User: The target is the copper chaperone PCu(A)C from Rhodanobacteraceae, and the binder is an 82-residue minibinder.
Target sequence: MMIRTLPLWLAGLLLVGGAHATQAEHIHASKAWIRLLPGNLPAGAFVALENSGDQPASLHSGQSPAYGEVMLHKSSTEGGMGRMQMVDNMPVPAHGKAALSPGGYHLMLMNAQHPVKVGDTVTIGLQFSDGSVLNTDFIVRPANTIDGSEPPPTPGTDQSGH
Starting binder, the first reference: DIKRILFFFFEELLDALEKGDKEEFLELLEDLYEFVEKNIDDPELKKDLKEVLEILEERAKSGKITSPNLKNFFEYILVMLQ

The predicted pose of the binder on its target:
């Protein structure tokens, strides 16, 4: 009589980061895409974020094994040309939405570690102020992409990071 | 210097786009292409910049260009010149 119970491998599912993943747990990412530019010019990463939690979230940055440097920036539509600047965070309101977009907040991706091509999927860990991470798959699109409204990923491509 | 001249071109291109002056926009792109060819010494950067300008030309001719995207392109280029 040997009942294969679940406690051994379920106990192993007590995850190291679970205590600090509260912001990321409530964030739903969708329409995640990367715009490539020619050669060694930076790529941009864009995504829609929805916070279902009762607490505000704050996106600090991202990291990816595909890029040596990932920086959060904000473009300004006021005050003329050249007002992009590195910023510390992007707020995502409780029960609200925010986006990384070409004309606003975005992740700038530099120093690709391997060739990145249109149609690739690149995972970026979106890092929140409480130390939690939302791993999100970004579809690489050509430089002539305007807003990522071209054919979306197949159904079920909404990224929750888990 | 080169960064200041590129900044001037980018401001003029943005202004032409906002006015809807496609012919002026394309003329400015041609002038900028020539400027890059003559004045950018780094062969990889020159190649990359020329390819961006060709993408912008295609977008302008097809009507698929917006002010936020154009501004974002220019900001990313200017970072490479810091």
């Amino acid at each position: 009589m040997m009942i294969r119970t679940l406690p051994l491998w379920l106990a192993g599912l007590l995850l190291v980061g679970g205590a600090h993943a509260t912001q990321a747990e409530h964030i739903h990412a969708s329409k995640a895409w990367i715009r490539l530019l020619p050669g060694n010019l930076p790529a941009g990463a864009f995504v829609a974020l929805e916070n279902s939690g009762d607490q505000p979230a704050s996106l600090h940055s991202g990291q990816s094994p595909a890029y040596g440097e990932v920086m959060l920036h904000k473009s300004s539509t006021e005050g003329g040309m050249g007002r992009m600047q590195m910023v510390d965070n992007m707020p995502v309101p409780a029960h609200g939405k925010a986006a990384l977009s070409p004309g606003g907040y975005h992740l700038m991706l530099m120093n690709a570690q391997h060739p990145v091509k249109v149609g690739d999927t690149v995972t970026i860990g979106l890092q929140f102020s409480d130390g939690s991470v939302l791993n999100t798959d970004f579809i690489v699109r050509p430089a002539n992409t305007i807003d990522g409204s071209e054919p979306p990923p197949t159904p079920g491509t909404d990224q929750s990071g888990h | 210097d080169i960064k200041r001249i590129l900044f001037f071109f980018f401001e003029e291109l943005l202004d032409a786009l906002e006015k809807g002056d496609k012919e002026e926009f394309l003329e400015l792109l041609e002038d900028l292409y020539e400027f890059v060819e003559k004045n950018i010494d780094d062969p990889e950067l020159k190649k990359d910049l020329k390819e961006v300008l060709e993408i912008l030309e295609e977008r302008a001719k097809s009507g698929k260009i917006t002010s936020p995207n154009l501004k974002n392109f220019f900001e990313y280029i200017l970072v490479m010149l810091q």
Structures and binding changes alike come from a structure prediction model's rating of each variant's interface; nothing here is measured. The first mutant is L14K. Leu14 sits on the binder's first helix, against the target's Met81. What does lysine do there?

Advisor: The mutant ranks worse, so the reference keeps Leu14. The model gives no reliable placement for this variant, so Lys14's contacts can't be read. A likely reason is that a charged side chain is a poor replacement for a greasy one beside a methionine.

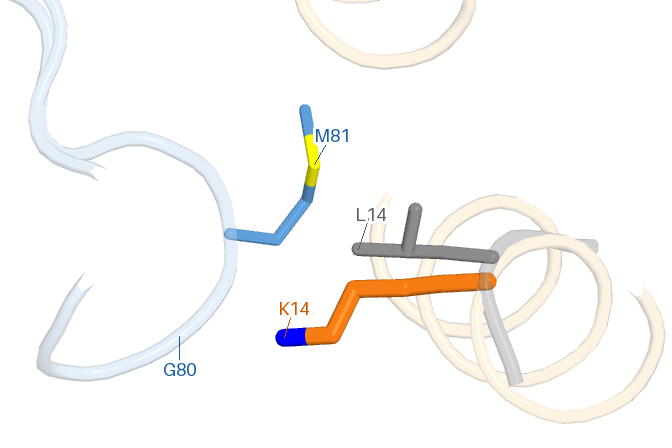
L14K on the binder, with the old side chain gray, the new one orange and the target's Gly80 and Met81 blue. Only one of the repeated predictions is pictured each time, with dashes for its possible hydrogen bonds; the discussion ignores those that don't recur across predictions.

User: Next, T66M. Thr66 lies in the loop before the binder's last helix and makes only slight contact with the target's Ile146. Does a larger, greasier side chain change anything?

Advisor: Computed binding goes down, and Thr66 stays. The placement is again too uncertain to show what Met66 touches. Since Thr66 contributes little contact of its own, the interface doesn't explain the drop.

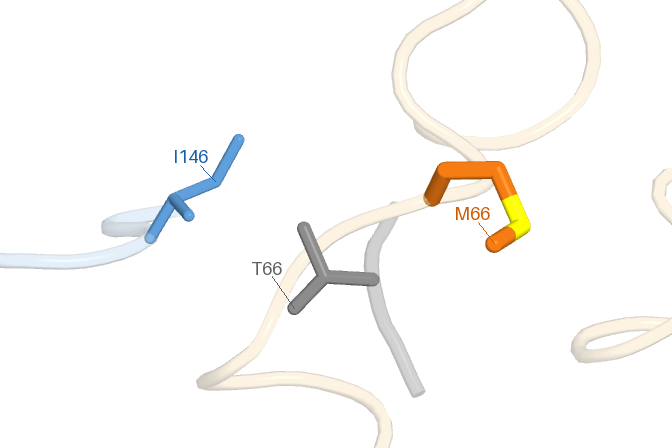
T66M on the binder, near the target's Ile146.

User: Now Y76K, on the fourth helix. What does Tyr76 do in the reference?

Advisor: It is a central contact. Its ring lies against the target's Leu37, Pro42, Ala43, Gly44, Met84, His106 and Met108, and it hydrogen-bonds to His106. With lysine there instead, the modelled interface deteriorates, and the reference is unchanged. No dependable pose comes with the mutant. Losing the aromatic ring from a mostly nonpolar surface, with nothing else adjusted, probably costs more than the lysine returns.

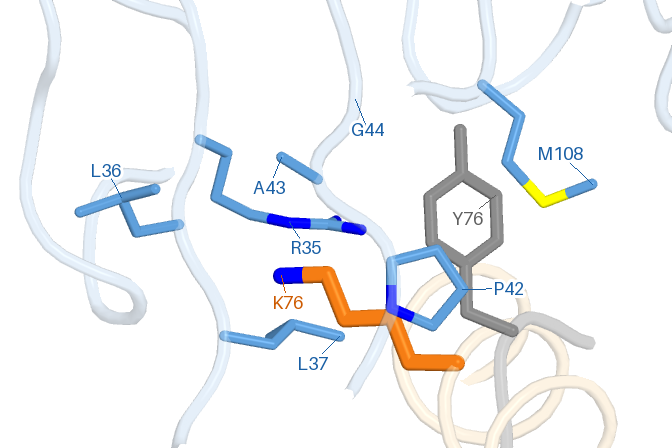
Y76K on the binder, among target residues including Leu37, Pro42 and Met108.

User: And Y76F, which keeps the ring but removes the hydroxyl?

Advisor: This mutant ranks about level with the reference, so Tyr76 is retained. Phe76 still touches Leu37, Pro42, Ala43, Gly44, His106 and Met108 on the target, while the hydrogen bond to His106 and the contact with Met84 disappear. That suggests the hydroxyl adds little here in the model's view.

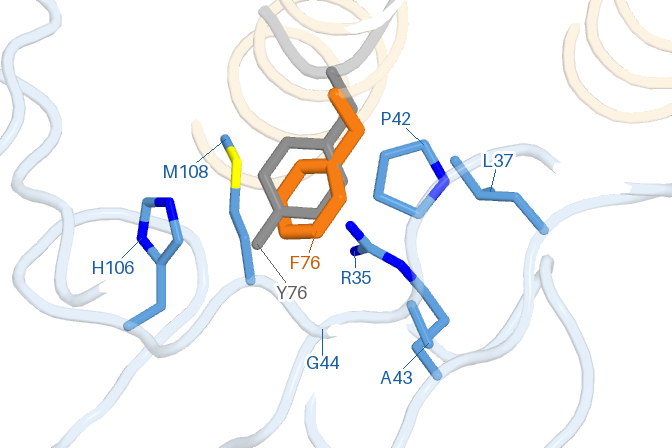
Y76F on the binder, with the target's Leu37, Pro42, His106 and Met108 among the residues drawn.

User: D48E keeps the charge and lengthens the side chain. Asp48 is on the third helix, touching the target's Gly39 and Leu41 and hydrogen-bonding to the backbone of Asn40. Is the extra length tolerated?

Advisor: The predicted effect is negative, and Asp48 remains. Glu48's contacts can't be read with confidence. Because the charge is the same, the added length is the likely problem.

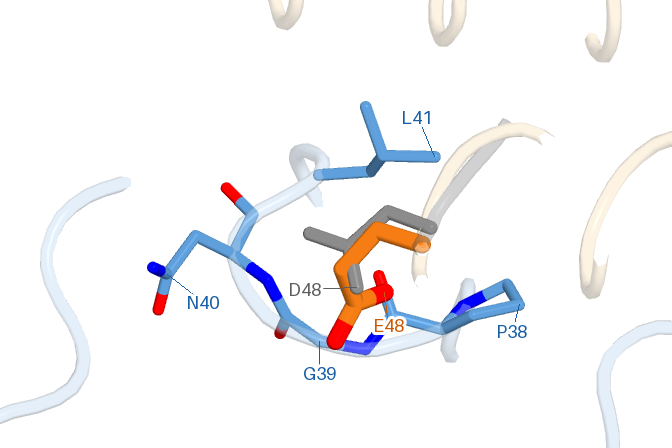
D48E on the binder, beside the target's Pro38, Gly39, Asn40 and Leu41.

User: R59A is also on the third helix. Arg59 hydrogen-bonds to the backbone of the target's Ala143 and Asn144 and rests against Asn144. What happens when all of that is cut back to a methyl group?

Advisor: The mutant ranks better, and R59A is carried forward. Ala59 has no lasting contact with the target, and the binder's Asn72 also loses its hydrogen bond to the backbone of Pro102. The contacts alone would suggest the opposite result, so they don't explain the gain.

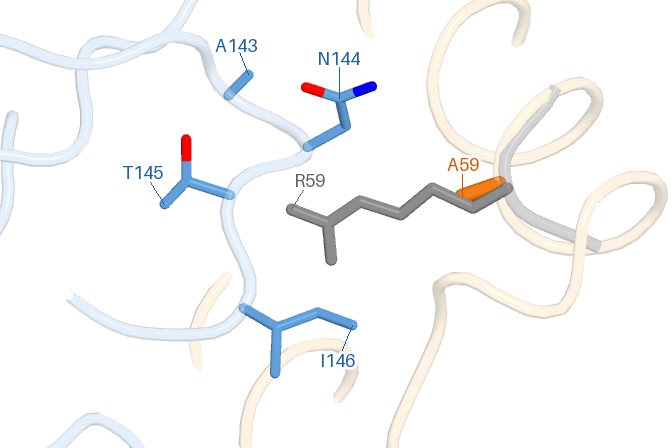
R59A on the binder, near the target's Ala143, Asn144, Thr145 and Ile146.

User: So the reference now has Ala59, which touches nothing on the target. What about A59M?

Advisor: The modelled interface improves again, and Met59 joins the reference. The new side chain lies against the target's Asn144. Its uncharged bulk probably restores some contact that alanine is too small to make.

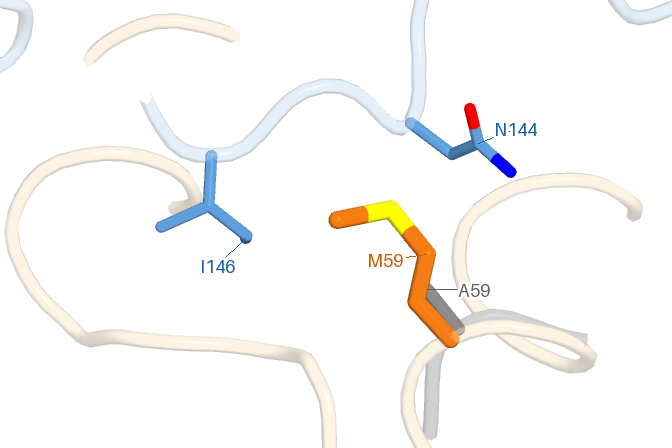
A59M on the binder, with the target's Asn144 and Ile146.

User: The next mutant combines F7D + N69D + F74I. Phe7 and Phe74 both touch the target's Met81. Asn69 hydrogen-bonds to Arg35 and touches Pro102 and Ile146. How does the trio fare?

Advisor: It is expected to be a much weaker binder, and none of the three is kept. Asp7 and Ile74 hold no steady target contact, and Asp69 keeps only Ile146. The whole pose shifts: the binder's Tyr76 gains contact with Arg35 and hydrogen bonds to the backbone of Arg35 and Gly44, but Asn72 loses Arg35 and Pro102, and Glu75 loses its hydrogen bond to Ser75. Losing both phenylalanines from Met81 may contribute, though the trio doesn't show which substitution matters most.

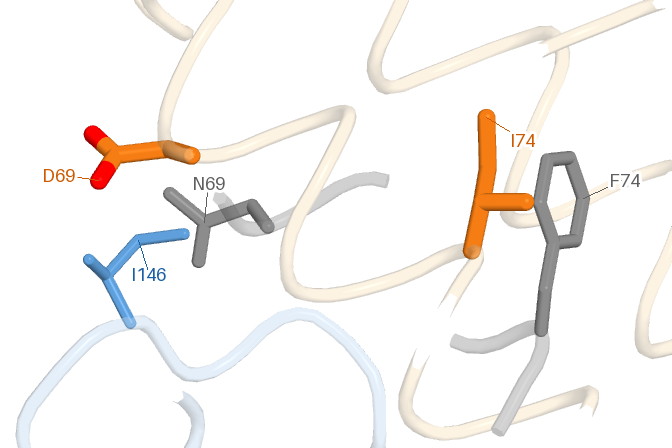
N69D and F74I on the binder, with the target's Ile146.

User: Y76K again, now on the reference with Met59. Tyr76 has the same contacts as before, including the hydrogen bond to His106. Does the new background matter?

Advisor: Computed binding goes down sharply, and Tyr76 stays. The model offers no trustworthy pose. As before, the likely cost is the lost ring, and Met59 doesn't make up for it.

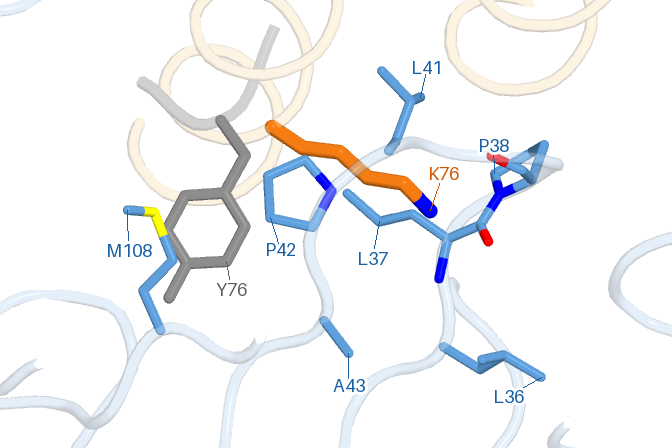
Y76K on the binder carrying Met59, near the target's Leu37, Leu41, Pro42 and Met108.

User: L78K is on the same helix, but Leu78 has no steady contact with the target. Can it take a charge?

Advisor: The mutant ranks far worse, and Leu78 is retained. Its pose is unreliable, and the target contacts offer no explanation. Leu78 may instead help pack the binder's own helices together, where a charge would be unwelcome.

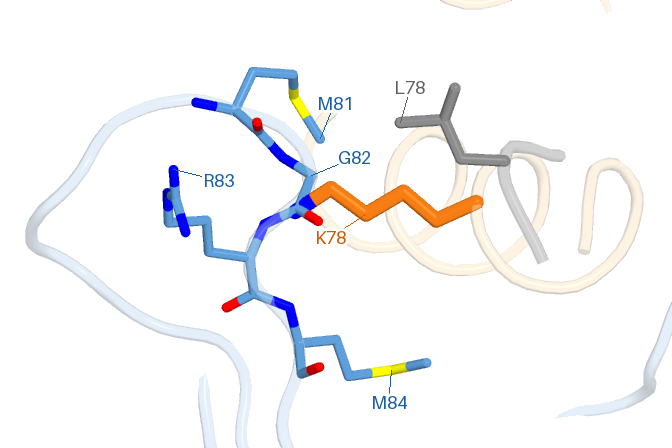
L78K on the binder, with the target's Met81, Gly82, Arg83 and Met84 nearby.

User: E11I, on the first helix. Glu11 touches the target's Gly80 and Met81 and hydrogen-bonds to the backbone of Met81. Would a greasy residue suit Met81 better?

Advisor: The predicted effect is negative, so Glu11 remains. Ile11 makes no steady contact with the target. Isoleucine's side chain cannot hydrogen-bond, and losing that link is the likely cost.

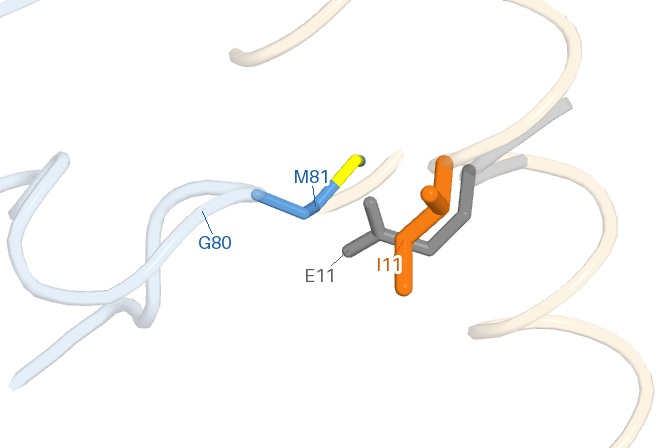
E11I on the binder, beside the target's Gly80 and Met81.

User: E75D shortens an acid on the fourth helix. Glu75 hydrogen-bonds to the target's Ser75 and also touches Met84. Is aspartate close enough?

Advisor: The modelled interface deteriorates badly, and the reference keeps Glu75. Asp75 still touches Met84 but loses Ser75, hydrogen-bonding to the backbone of Gly82 instead. The charge is unchanged, so the shorter reach is the likely fault.

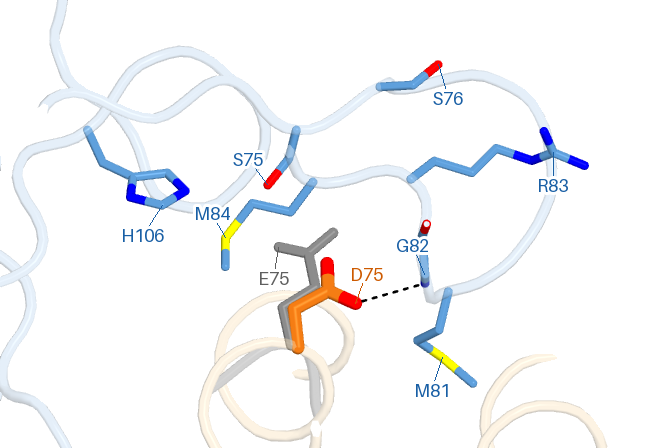
E75D on the binder, with the target's Ser75, Gly82 and Met84 among the residues drawn.

User: Now K64R + N72D + Y76K together. Lys64, in a loop, only grazes the target's Ile146. Asn72 hydrogen-bonds to Arg35 and touches Pro102. Tyr76 still has its broad contacts and its bond to His106.

Advisor: This mutant ranks better, and all three substitutions are carried forward. Arg64 hydrogen-bonds to the backbone of Asn144. Asp72 forms a salt bridge with Arg35 and touches Phe46 and Pro102. Lys76 keeps Leu37, Pro42, Met108 and the hydrogen bond to His106. Elsewhere on the binder, Pro68 gains Pro102, Val79 gains Pro42 and Met80 gains Asn40. The new charge pair with Arg35 is a plausible contributor, but the three changes aren't separated. Y76K alone ranks worse in both earlier tests, so its partners seem to matter.

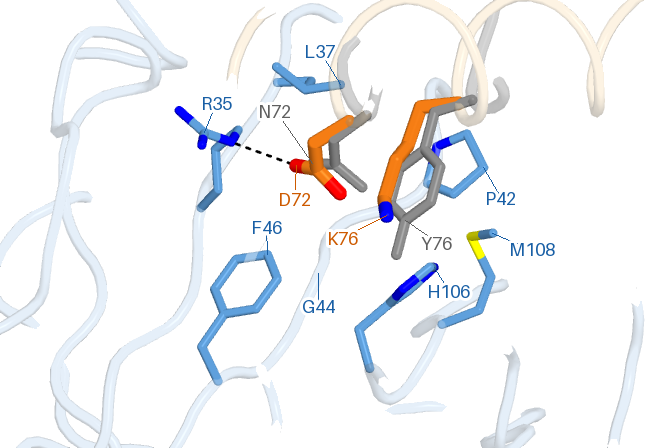
N72D and Y76K on the binder, with the target's Arg35, Phe46, His106 and Met108 among the residues drawn.

User: On that reference, I55Q + E58T + K76L. Ile55 touches the target's Pro38, Ala143 and Asn144, Glu58 only brushes Asn144, and Lys76 has the contacts just described. Does a greasy residue at 76 help?

Advisor: The combination ranks far worse and is dropped. Gln55 has only faint contact with Pro38 and Ala143, and Thr58 has none that lasts. Leu76 touches Leu37, Pro42, Ala43, Gly44 and Met108 but loses the hydrogen bond to His106. Leu14 and Phe74 regain Met81, while Asp48 loses Pro38. Weaker nonpolar contact at 55 may be part of the cost, but the effects can't be separated.

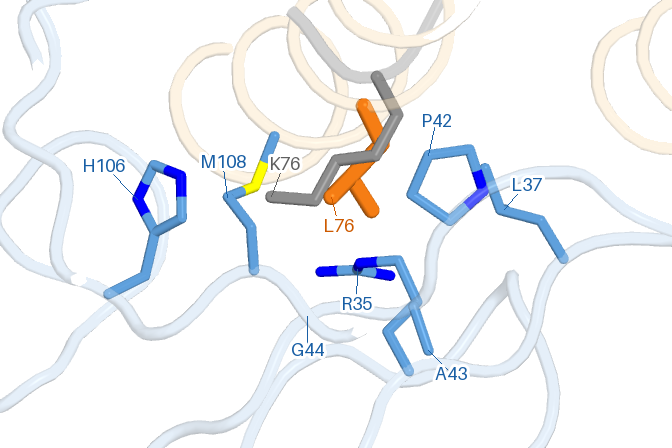
K76L on the binder, near the target's Leu37, Pro42, His106 and Met108.

User: K3P is near the start of the first helix, where Lys3 has no steady target contact. Does proline matter there?

Advisor: Computed binding falls steeply, and Lys3 stays. The pose is uncertain, and with no target residue nearby, the contacts can't explain the loss. Proline can disturb a helix, but that is only a possibility here.

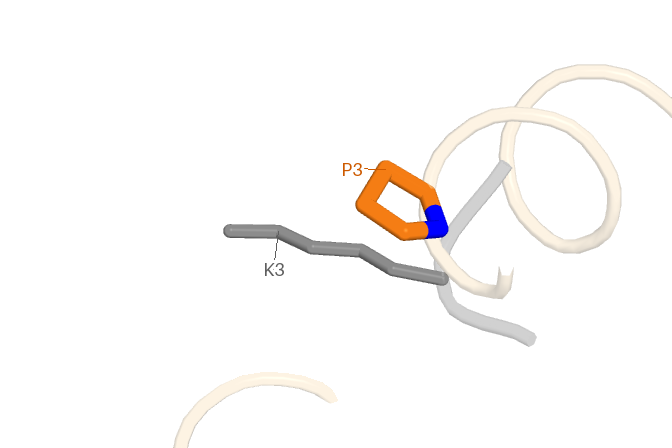
K3P on the binder, with no target residue close enough to be drawn.

User: F10Y + N69S + V79F next. Phe10 touches the target's Gly82. Asn69 hydrogen-bonds to Arg35 and to the backbone of Ile146, and touches Pro102. Val79 lies against Pro42, Met84 and Met110.

Advisor: The mutant is predicted to bind far more weakly, and the reference is unchanged. None of the new contacts can be read reliably. Serine's shorter side chain may not replace both of Asn69's hydrogen bonds, but no single substitution can be blamed.

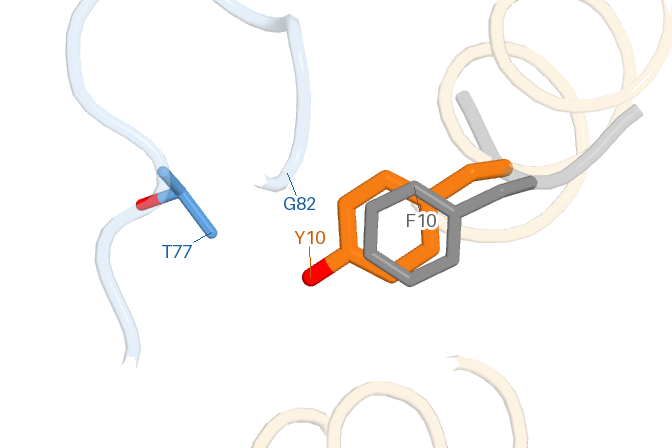
F10Y on the binder, near the target's Thr77 and Gly82.

User: And K3P + A60Q + V79F? Lys3 and Ala60 have no steady target contact, while Val79 has the contacts just listed.

Advisor: The modelled interface improves, and all three are carried forward. Pro3 and Gln60 still make no steady contact with the target. Phe79 keeps Pro42, Met84 and Met110 and adds His73 and Met108. Its larger aromatic side chain probably covers more of this methionine-rich patch. Still, the gain belongs to the set: K3P alone ranks far worse, and V79F also appears in the losing mutant before this one.

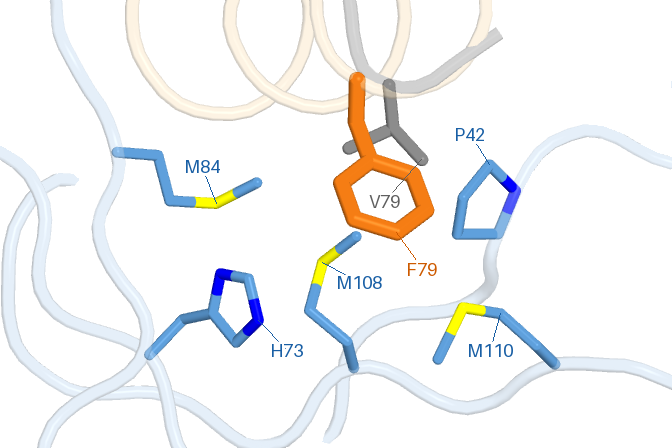
V79F on the binder, against the target's Pro42, His73, Met84, Met108 and Met110.

User: Which design is best overall, and what does this target want from a binder?

Advisor: The last mutant is the best, and it ranks far better than the start. It carries K3P + R59M + A60Q + K64R + N72D + Y76K + V79F.
Final binder: DIPRILFFFFEELLDALEKGDKEEFLELLEDLYEFVEKNIDDPELKKDLKEVLEILEEMQKSGRITSPNLKDFFEKILFMLQ

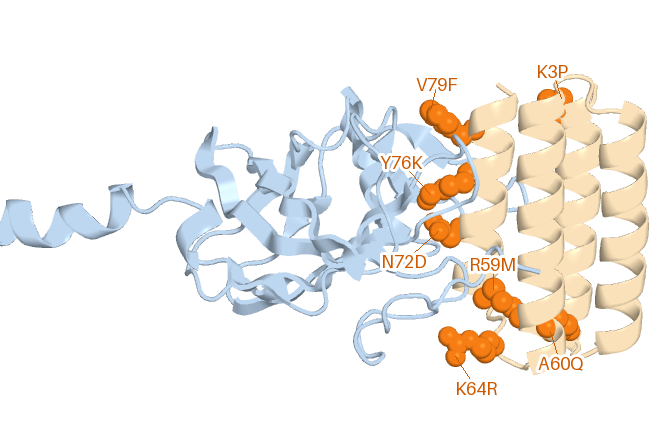
The whole final complex, target pale blue and binder pale orange, with the side chains that differ from the start as orange spheres.

The predictions favor nonpolar side chains over the target's greasy patches: Phe7 at Met81, Val52 and Ile55 at Pro38, Phe73 at Leu37 and Ala143, and Phe79 across Pro42, His73 and the methionines. Position 59 is the clearest case, since arginine to alanine to methionine improves the computed interface at each step.

Polar groups need the right length and place. Glu75 is favored over aspartate opposite Ser75, Asp48 over glutamate near Pro38 and Leu41, and Glu11 over isoleucine beside Met81. Asp72 and Asn69 both engage Arg35, and Arg64 reaches Asn144 and Glu150, although Asp72 and Arg64 are only tested together.

Position 76 depends on its surroundings. Tyrosine and phenylalanine are equivalent in the starting design, and lysine is favored only alongside Arg64 and Asp72. The predictions advise against lysine at 14 or 78, and against judging Pro3 or Phe79 apart from the substitutions that accompany them.